# Designing a minibinder against an Iridoviridae NUDIX family protein

Target, a NUDIX family protein from Iridoviridae: MALCKCCTFYTWNYIKSNEWVGFSEERRMKAGGIILHNGKILIVQTREKKWGFPKGGIETSENVIKCAEREVLEETSLSLSFEDSNKIRISDVTFYVKYLNEDPPDLNLGMIKNPGNDCTGIGWIRLGCLKKMVEKSNSHSDPVLNRSIRMFMKKYAYFF

Starting binder: MDFVEKIAGMNIEELQELLKTVTDEDDKQAVEFALFLRQATGGKISPEKVRKAVNMFLKDMKQ

A model of the two together, with the target as the first chain:
Amino acid sequence: MALCKCCTFYTWNYIKSNEWVGFSEERRMKAGGIILHNGKILIVQTREKKWGFPKGGIETSENVIKCAEREVLEETSLSLSFEDSNKIRISDVTFYVKYLNEDPPDLNLGMIKNPGNDCTGIGWIRLGCLKKMVEKSNSHSDPVLNRSIRMFMKKYAYFF
Amino acid sequence: MDFVEKIAGMNIEELQELLKTVTDEDDKQAVEFALFLRQATGGKISPEKVRKAVNMFLKDMKQ
């Protein structure tokens, strides 16, 4: 009962990668996407725990836009360009905001479900449902939404 | 009347048509966000709230 009953979400178990060999400290800044379509926002679950916008750490030799595009592709299967998109900075994450006027392709769960991908869930959430989840997640112990999406909604939910 | 105030009163169909012809990038993003808000609320959001939310969104993009 982590999310709402009226939106469709897909979840799966985390699949460990044999390639991961240790802790890395070099990625401090992150980038991602806030993807808007037909009154809904695309959200992903990380390691079977919290939900939020697709995002991840900027790698050596990629710029912030390429990081956002790569993370969105890896975590949602959507191949989007952010070159003409505006951005919002929330804490240590730069989010590019993209409105999709046309229906996006169906999400390719086979592409997302692979070893080492932290994404374990995906879905389009209605803005009204997200607002209710933020209000219900006033619990101080275990919010189901991560910090960046809660901060985004705290600023914008007042207007709608 | 400024552009954001003008689009705040438009319905979904009007915003969709405007989106086809707008060329300024800030205007396009204002129309897109207004359209998203109308879609998300089933058209029930007031023009005043749309105007304020769009203005805040555009301001945040300047950070």
């Amino acid at each position: 009962m982590a999310l709402c009953k009226c939106c469709t979400f897909y979840t799966w178990n985390y699949i460990k990668s044999n390639e991961w060999v240790g802790f890395s400290e070099e990625r401090r800044m992150k980038a991602g996407g806030i993807i808007l379509h037909n009154g809904k926002i695309l959200i992903v679950q990380t390691r079977e725990k919290k939900w939020g916008f697709p995002k991840g750490g900027i790698e050596t030799s990629e710029n912030v836009i390429k990081c956002a595009e790569r993370e969105v592709l890896e975590e949602t299967s959507l191949s989007l360009s952010f070159e003409d998109s505006n951005k919002i900075r929330i804490s240590d994450v730069t989010f590019y905001v993209k409105y999709l006027n046309e229906d996006p392709p169906d999400l390719n769960l086979g592409m997302i479900k692979n070893p080492g991908n932290d994404c374990t869930g995906i879905g389009w959430i209605r803005l009204g449902c997200l607002k209710k989840m933020v209000e219900k997640s006033n619990s101080h112990s275990d919010p189901v939404l991560n910090r960046s999406i809660r901060m985004f909604m705290k600023k914008y939910a007042y207007f709608f | 009347m400024d552009f954001v105030e003008k689009i705040a009163g438009m319905n979904i169909e009007e915003l969709q048509e405007l989106l086809k012809t707008v060329t300024d990038e800030d205007d396009k993003q204002a129309v897109e966000f207004a359209l998203f808000l109308r879609q998300a609320t089933g058209g029930k959001i007031s023009p005043e709230k749309v105007r304020k939310a769009v203005n805040m969104f555009l301001k945040d993009m300047k950070q």

Every structure and outcome here comes from computed predictions of the interface, not from measured affinities.

## Mutant 1

The binder's Ala40, in helix 3, rests against target Gly39 and Leu127. What does the swap p.Ala40Leu do?

Result: The mutant ranks far worse than the parent sequence, the best design so far, and has no reliable predicted pose. Leucine is probably too large for this space.

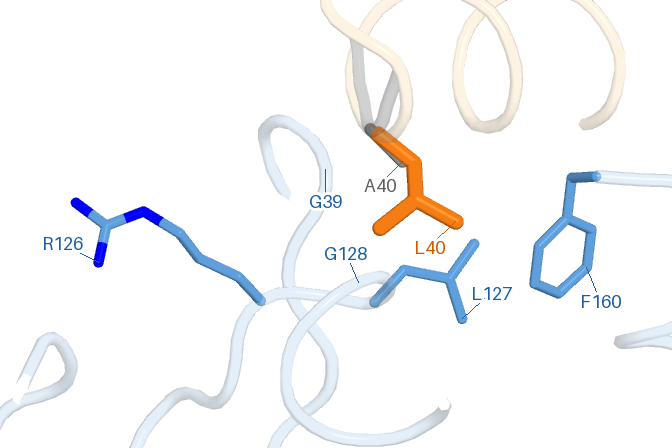
Swap p.Ala40Leu overlaid on the parent's pose near target Gly39 and Leu127, with the old side chain gray, the new one orange and target residues blue. Only one of the repeated predictions is pictured each time, with dashes for its possible hydrogen bonds; the description keeps to bonds found in a majority of the models.

## Mutant 2

Binder Met61, in the tail after helix 4, touches target Asn86. How does p.Met61Tyr fare?

Result: It underperforms in silico. Tyr61 still touches Asn86 and other binder residues gain contacts nearby, so the contacts leave the drop unexplained.

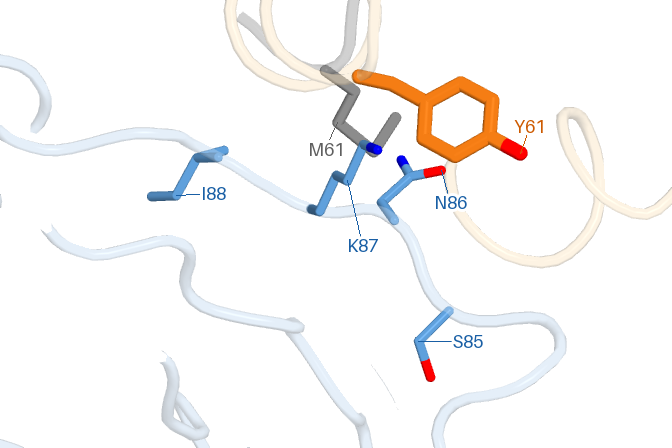
Swap p.Met61Tyr with target Ser85, Asn86, Lys87 and Ile88.

## Mutant 3

Binder Phe36, in helix 3, nestles among target Leu36, Gly39, Lys40, Ile41, Tyr99 and Leu127. What follows from p.Phe36Ile?

Result: The ranking is worse. The binder shifts, Ile36 reaches only target Val97, and binder Glu32 and Leu35 leave target Tyr99. The short, branched side chain probably cannot fill the ring's place.

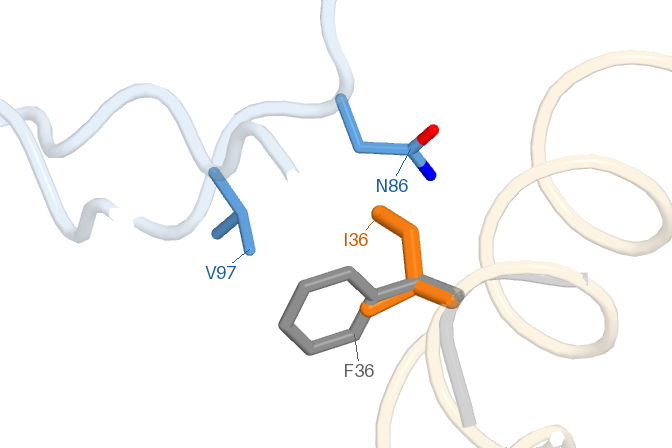
Swap p.Phe36Ile, overlaid on the new pose, with target Asn86 and Val97.

## Mutant 4

Binder Glu32 lies against target Tyr99, and Phe57 in helix 4 against target Ile88, Val97 and Tyr156. What about p.Glu32Val with p.Phe57Leu?

Result: The pair underperforms by a wide margin in silico. Val32 keeps Tyr99, while Leu57 retains only Tyr156, adding a backbone hydrogen bond. Lost hydrophobic packing may contribute, but neither swap is isolated.

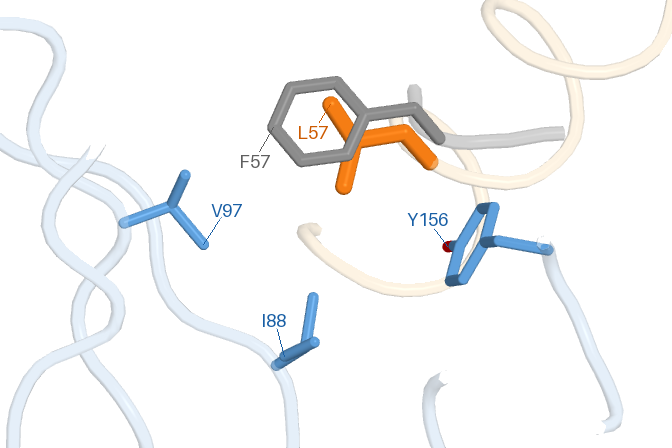
Swap p.Phe57Leu with target Ile88, Val97 and Tyr156.

## Mutant 5

Binder Glu25 grazes target Asp84, and Glu32 touches Tyr99. In helix 4, Met56 meets target Lys155, Tyr156 and Phe159, while Asp60 forms a salt bridge with Lys155 and a hydrogen bond with Tyr156. How do p.Glu25Asp, p.Glu32Tyr, p.Met56Val and p.Asp60Asn fare together?

Result: They rank far worse. Asp25 makes no lasting contact, Tyr32 keeps Tyr99, and both Val56 and Asn60 lose Lys155. Neutral asparagine cannot form the salt bridge, one plausible cost.

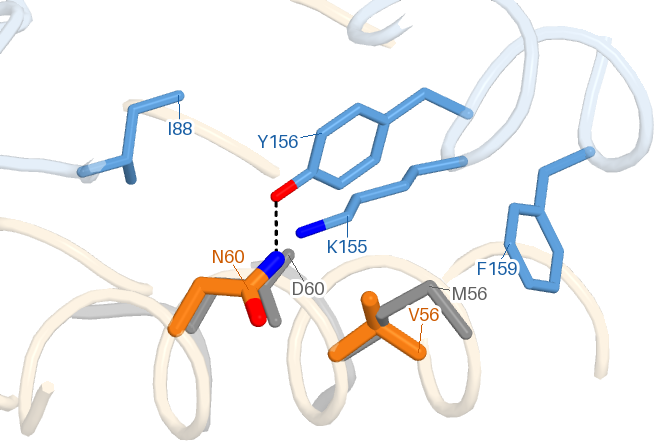
Swaps p.Asp60Asn and p.Met56Val with target Lys155, Tyr156 and Phe159.

## Mutant 6

Binder Leu35 touches target Tyr99, Leu37 touches Phe160, Phe36 sits by Leu127 and Met56 by Tyr156. What comes of p.Leu35Phe, p.Phe36Met, p.Leu37Gln and p.Met56Leu?

Result: This mutant ranks far worse, with no dependable placement on the target. Losing a ring and adding a polar group may both disturb the hydrophobic face.

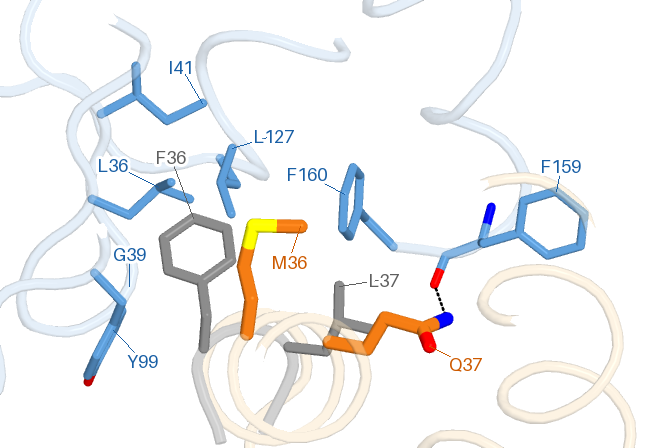
Swaps p.Phe36Met and p.Leu37Gln near target Leu36, Tyr99, Leu127 and Phe160.

## Mutant 7

Binder Phe36 and Leu37 cover target Leu127 and Phe160, respectively. What happens with p.Phe36Leu and p.Leu37Glu?

Result: The pair greatly underperforms in silico, and its pose is uncertain. A charge beside Phe160 could be costly, though the swaps cannot be separated here.

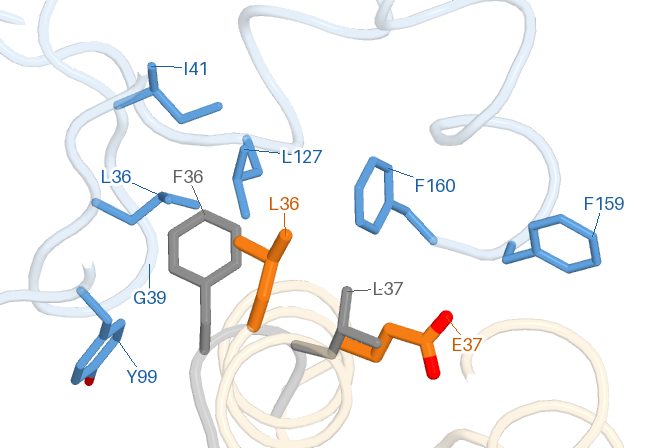
Swaps p.Phe36Leu and p.Leu37Glu near target Leu36, Tyr99, Leu127 and Phe160.

## Mutant 8

Binder Glu32 leans on target Tyr99, and Phe57 on Ile88, Val97 and Tyr156. How do p.Glu32Lys and p.Phe57Ile fare?

Result: The mutant outperforms in silico and becomes the parent sequence. In a shifted pose, Lys32 meets target Asp84, Ile57 touches Asn86 and Ile88, and binder Gln29 and Phe33 gain backbone hydrogen bonds to Asn86. Lysine may suit the acidic Asp84, but the credit cannot be divided.

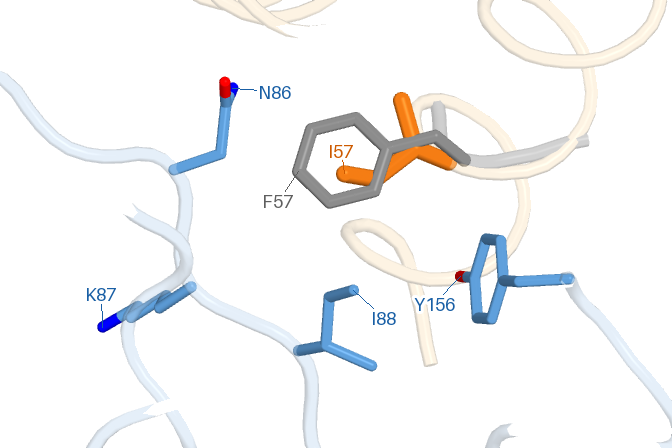
Swap p.Phe57Ile, overlaid on the new pose, with target Asn86, Ile88 and Tyr156.

## Mutant 9

Binder Ala40 now touches target Phe160 and Ile57 touches Asn86 and Ile88, while Arg38 and Ser46 have no stable partner. What do p.Arg38Tyr, p.Ala40Val, p.Ser46Asp and p.Ile57Asp do?

Result: They rank far worse and yield no trustworthy pose. Charge beside Ile88 and crowding at binder position 40 are both possible causes.

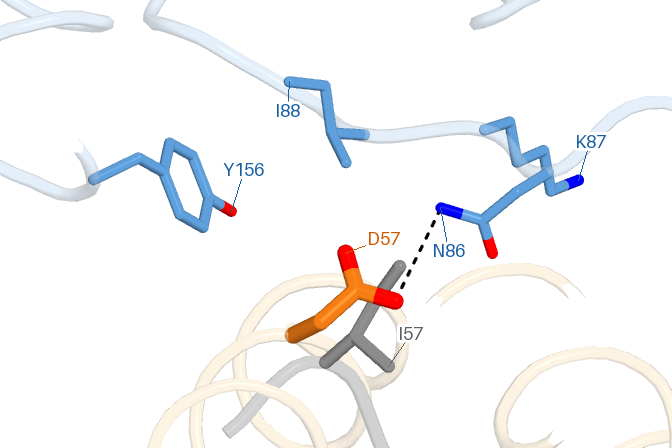
Swap p.Ile57Asp near target Asn86, Ile88 and Tyr156.

## Mutant 10

Binder Phe33 contacts target Asn86, Val97 and Tyr156, Leu37 meets Phe160, Gln39 meets Tyr99, and Asp60 bonds to Lys155 and Tyr156. What about p.Phe33Arg, p.Leu37Ile, p.Gln39Met and p.Asp60Leu?

Result: The ranking is far worse, and the binder finds no convincing position. Putting charge on a hydrophobic patch while removing a salt bridge may explain it.

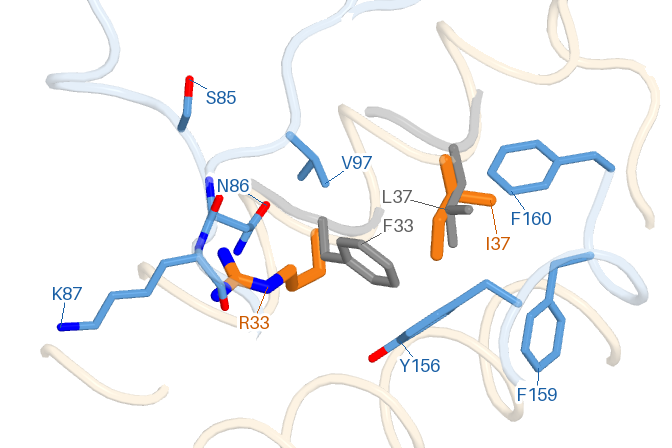
Swaps p.Phe33Arg and p.Leu37Ile, overlaid on the parent's pose, near target Val97, Tyr156 and Phe160.

## Mutant 11

In this parent sequence, binder Phe36 contacts target Leu36, Val97, Lys98, Tyr99 and Phe160. What does p.Phe36Leu do alone?

Result: It ranks better and is carried forward. The leucine keeps these partners except target Leu36, and binder Ala40 and Asp60 gain target Tyr99 and Ile88, respectively. A smaller side chain may fit this shifted pose more easily. Mutant 7's decline therefore probably reflects Glu37 or its different parent.

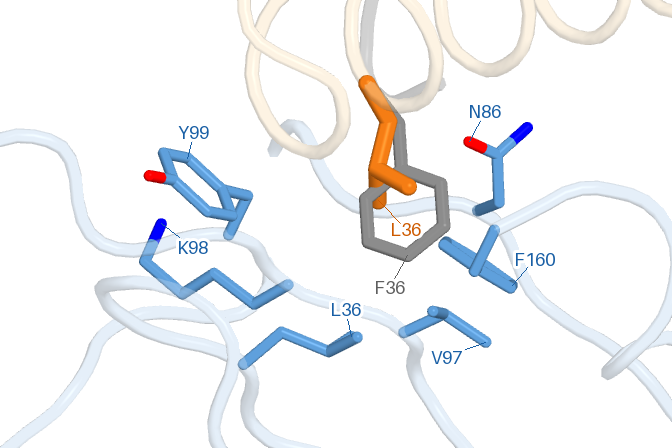
Swap p.Phe36Leu with target Leu36, Val97, Lys98, Tyr99 and Phe160.

## Mutant 12

Binder Gln29 hydrogen-bonds to target Asn86, and binder Leu36 lies on Val97, Lys98, Tyr99 and Phe160. How do p.Gln29Glu and p.Leu36Tyr fare?

Result: Together they outperform in silico, giving a new parent sequence. The pose shifts again, and Glu29 hydrogen-bonds to Asn86 and Tyr99. Tyr36 settles among target Leu36, Gly39, Lys40, Tyr99 and Leu127, with a hydrogen bond to the Lys40 backbone. Either the added polar bonds or the ring's packing could help.

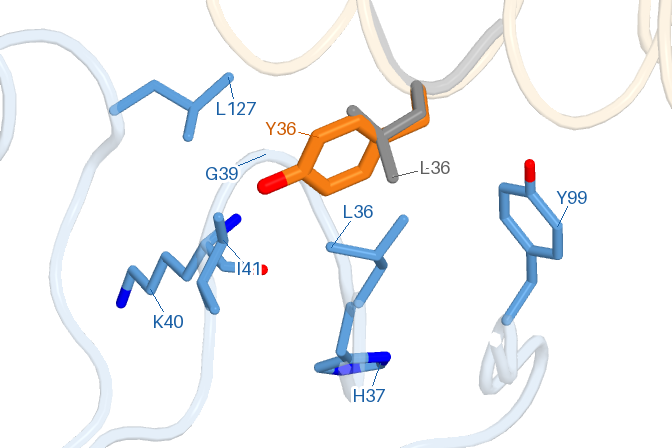
Swap p.Leu36Tyr, overlaid on the new pose, with target Leu36, Gly39, Lys40, Tyr99 and Leu127.

## Mutant 13

Binder Tyr36 bonds to the backbone of target Lys40, and Met56 rests on Lys155, Tyr156 and Phe159. What follows from p.Tyr36Phe and p.Met56Lys?

Result: The pair ranks worse. Phe36 slides back toward target Val97 and Phe160, binder Glu29 loses Tyr99, and Lys56 keeps methionine's partners. The missing hydroxyl or a positive charge beside Lys155 may be responsible.

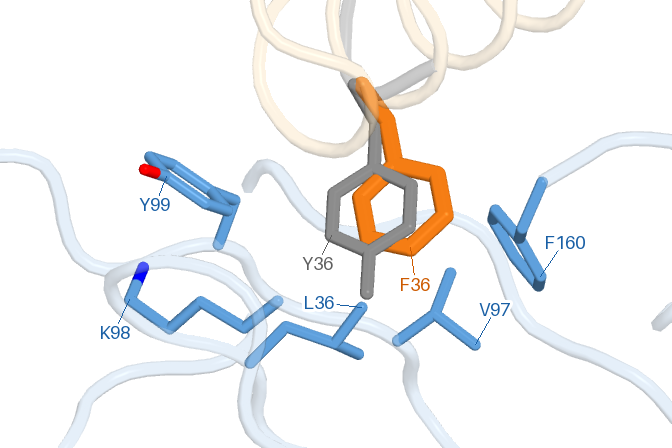
Swap p.Tyr36Phe, overlaid on the new pose, with target Val97, Tyr99 and Phe160.

## Mutant 14

Binder Lys32 now lies against target Tyr99. What does p.Lys32Glu do?

Result: It underperforms heavily in silico, leaving no reliable pose. The starting binder had glutamate beside the same tyrosine, so the effect probably depends on the surrounding sequence.

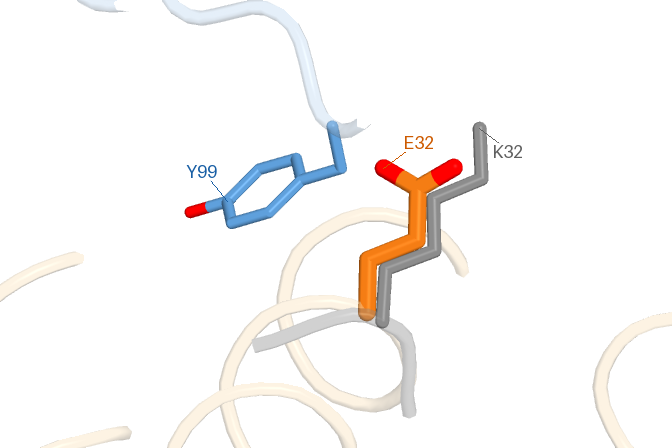
Swap p.Lys32Glu near target Tyr99.

## Mutant 15

Binder Ala53 touches target Phe159, Met56 spans Lys155, Tyr156 and Phe159, and Ile57 touches Tyr156; Lys6 has no lasting contact. What comes of p.Lys6Arg, p.Ala53Gly, p.Met56Asn and p.Ile57Phe?

Result: The mutant ranks far worse and cannot be placed with confidence. Glycine and asparagine may weaken helix 4, though no swap is isolated.

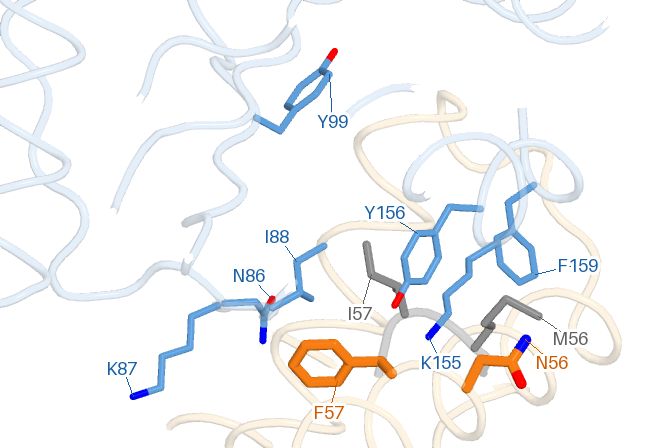
Swaps p.Ile57Phe and p.Met56Asn near target Ile88, Lys155, Tyr156 and Phe159.

## Mutant 16

Binder Ala40 is back against target Gly39 and Leu127, and Lys49 lies along Tyr158 and Phe159. How do p.Ala40Gln and p.Lys49Leu fare?

Result: They rank far worse. The binder adopts a different pose, with Gln40 making no stable contact and Leu49 keeping only Phe159. As in mutant 1, extra bulk at position 40 is a likely cause.

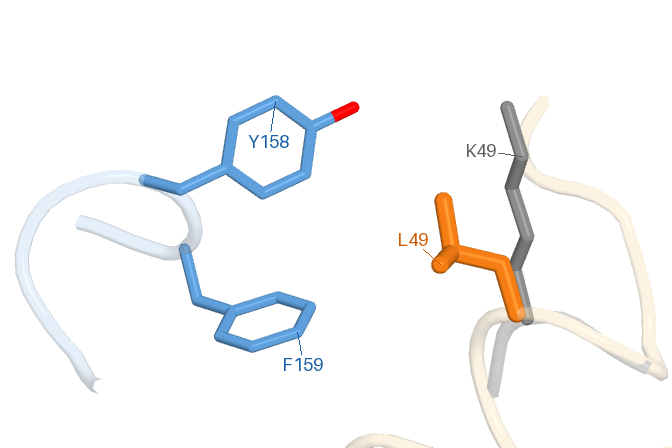
Swap p.Lys49Leu, overlaid on the new pose, with target Tyr158 and Phe159.

## Mutant 17

Binder Val31 has no steady partner, while Lys32 touches target Tyr99. What happens with p.Val31Ile and p.Lys32Glu?

Result: The pair falls far below the parent sequence in silico, without a dependable pose. Glu32 alone did the same, so Ile31 evidently fails to compensate.

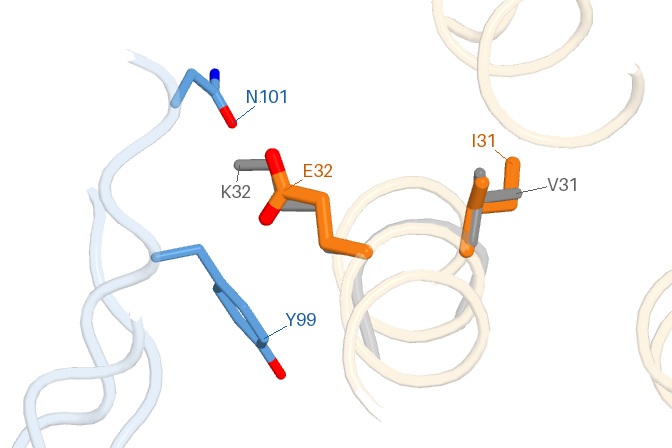
Swaps p.Lys32Glu and p.Val31Ile, overlaid on the parent's pose, near target Tyr99 and Asn101.

## Mutant 18

Binder Glu29 bonds to target Asn86 and Tyr99, Phe33 touches Tyr99 and Tyr156, Tyr36 sits by Lys40 and Leu127, and Leu37 meets Phe160. What about p.Glu29Asp, p.Phe33Val, p.Tyr36Ile and p.Leu37Gln?

Result: The ranking is far worse and the pose uncertain. Removing both rings probably strips much of the packing from helix 3.

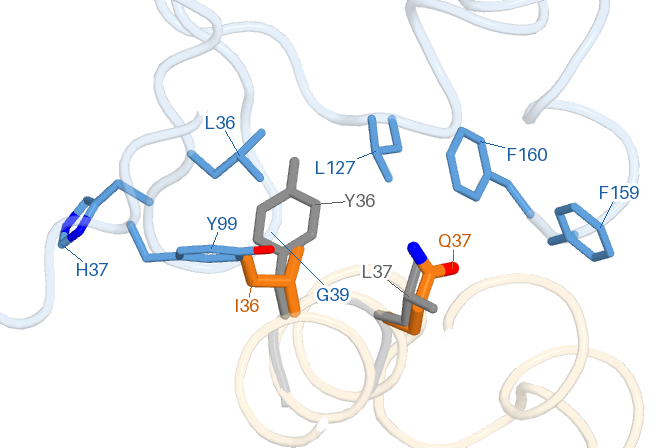
Swaps p.Tyr36Ile and p.Leu37Gln, overlaid on the parent's pose, near target Leu36, Tyr99, Leu127 and Phe160.

## Mutant 19

Binder Lys32 touches target Tyr99, Tyr36 bonds to the Lys40 backbone, Met56 spans Lys155, Tyr156 and Phe159, and Lys62 in the tail has no stable partner. How do p.Lys32Glu, p.Tyr36Phe, p.Met56Ala and p.Lys62Gln fare?

Result: The mutant outperforms in silico and is kept. Glu32 retains Tyr99 and hydrogen-bonds to target Asn101, Phe36 lies among target Leu36, Gly39, Lys40, Ile41 and Leu127, and Ala56 touches only Tyr156. Gln62 rests on target Lys87, their backbones joined by a hydrogen bond. Since Glu32 alone ranked far worse, the accompanying swaps probably make it acceptable, though which one matters is unknown.

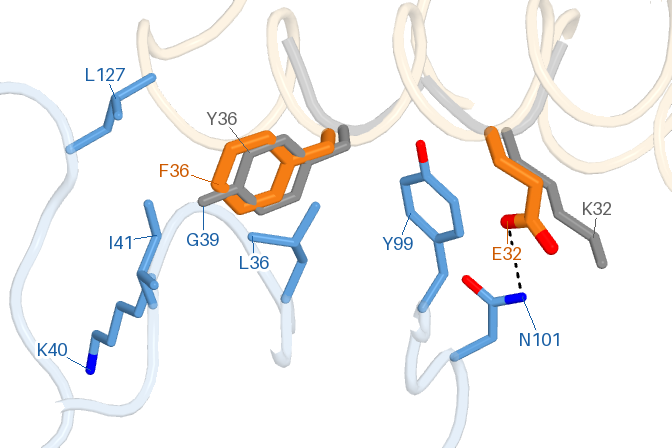
Swaps p.Tyr36Phe and p.Lys32Glu with target Leu36, Ile41, Tyr99, Asn101 and Leu127.

## What does this target want from a binder?

Mutant 19 is the best design overall, ranking far better than the start with a confidently predicted interface. Its net swaps are p.Gln29Glu, p.Met56Ala, p.Phe57Ile and p.Lys62Gln.

Final binder: MDFVEKIAGMNIEELQELLKTVTDEDDKEAVEFALFLRQATGGKISPEKVRKAVNAILKDMQQ

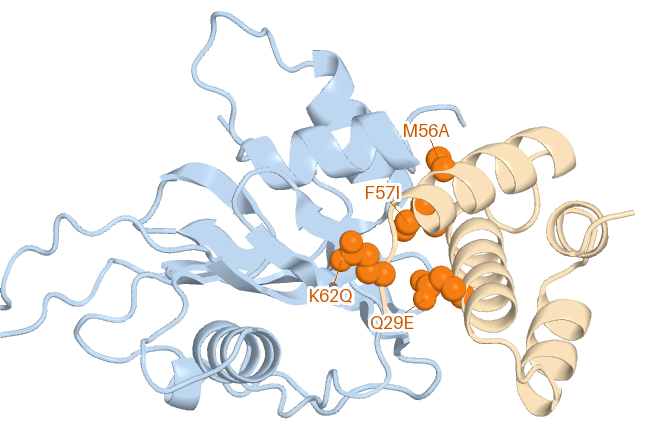
The final complex, with the target pale blue, the binder pale orange and side chains that differ from the start as orange spheres.

On helix 3, the predictions favor an aromatic ring at binder position 36, facing target Leu36, Gly39, Lys40 and Leu127; leucine helped only in a shifted pose. They also favor a small Ala40 against target Gly39 and Leu127. The best design keeps Phe33 on target Leu36 and Tyr99, while Glu29 hydrogen-bonds to target Asn86 and Tyr99. The preferred charge at binder position 32 depends on the other swaps present.

On helix 4, the favored arrangement sets nonpolar Ala56 and Ile57 against target Tyr156, with acidic Asp60 bonding to Lys155 and Tyr156. Binder Lys49 and Lys52 flank target Phe159, Thr41 and Ile45 cover Phe160, and the tail's Met61 and Gln62 lie along the target's Asn86 to Ile88 stretch.

The predictions disfavor a larger residue at binder position 40, isoleucine at 36 and tyrosine at 61. On weaker evidence, drawn only from combined swaps, they also argue against polar or charged residues at 37 and 57, and against giving up Phe33 or Asp60.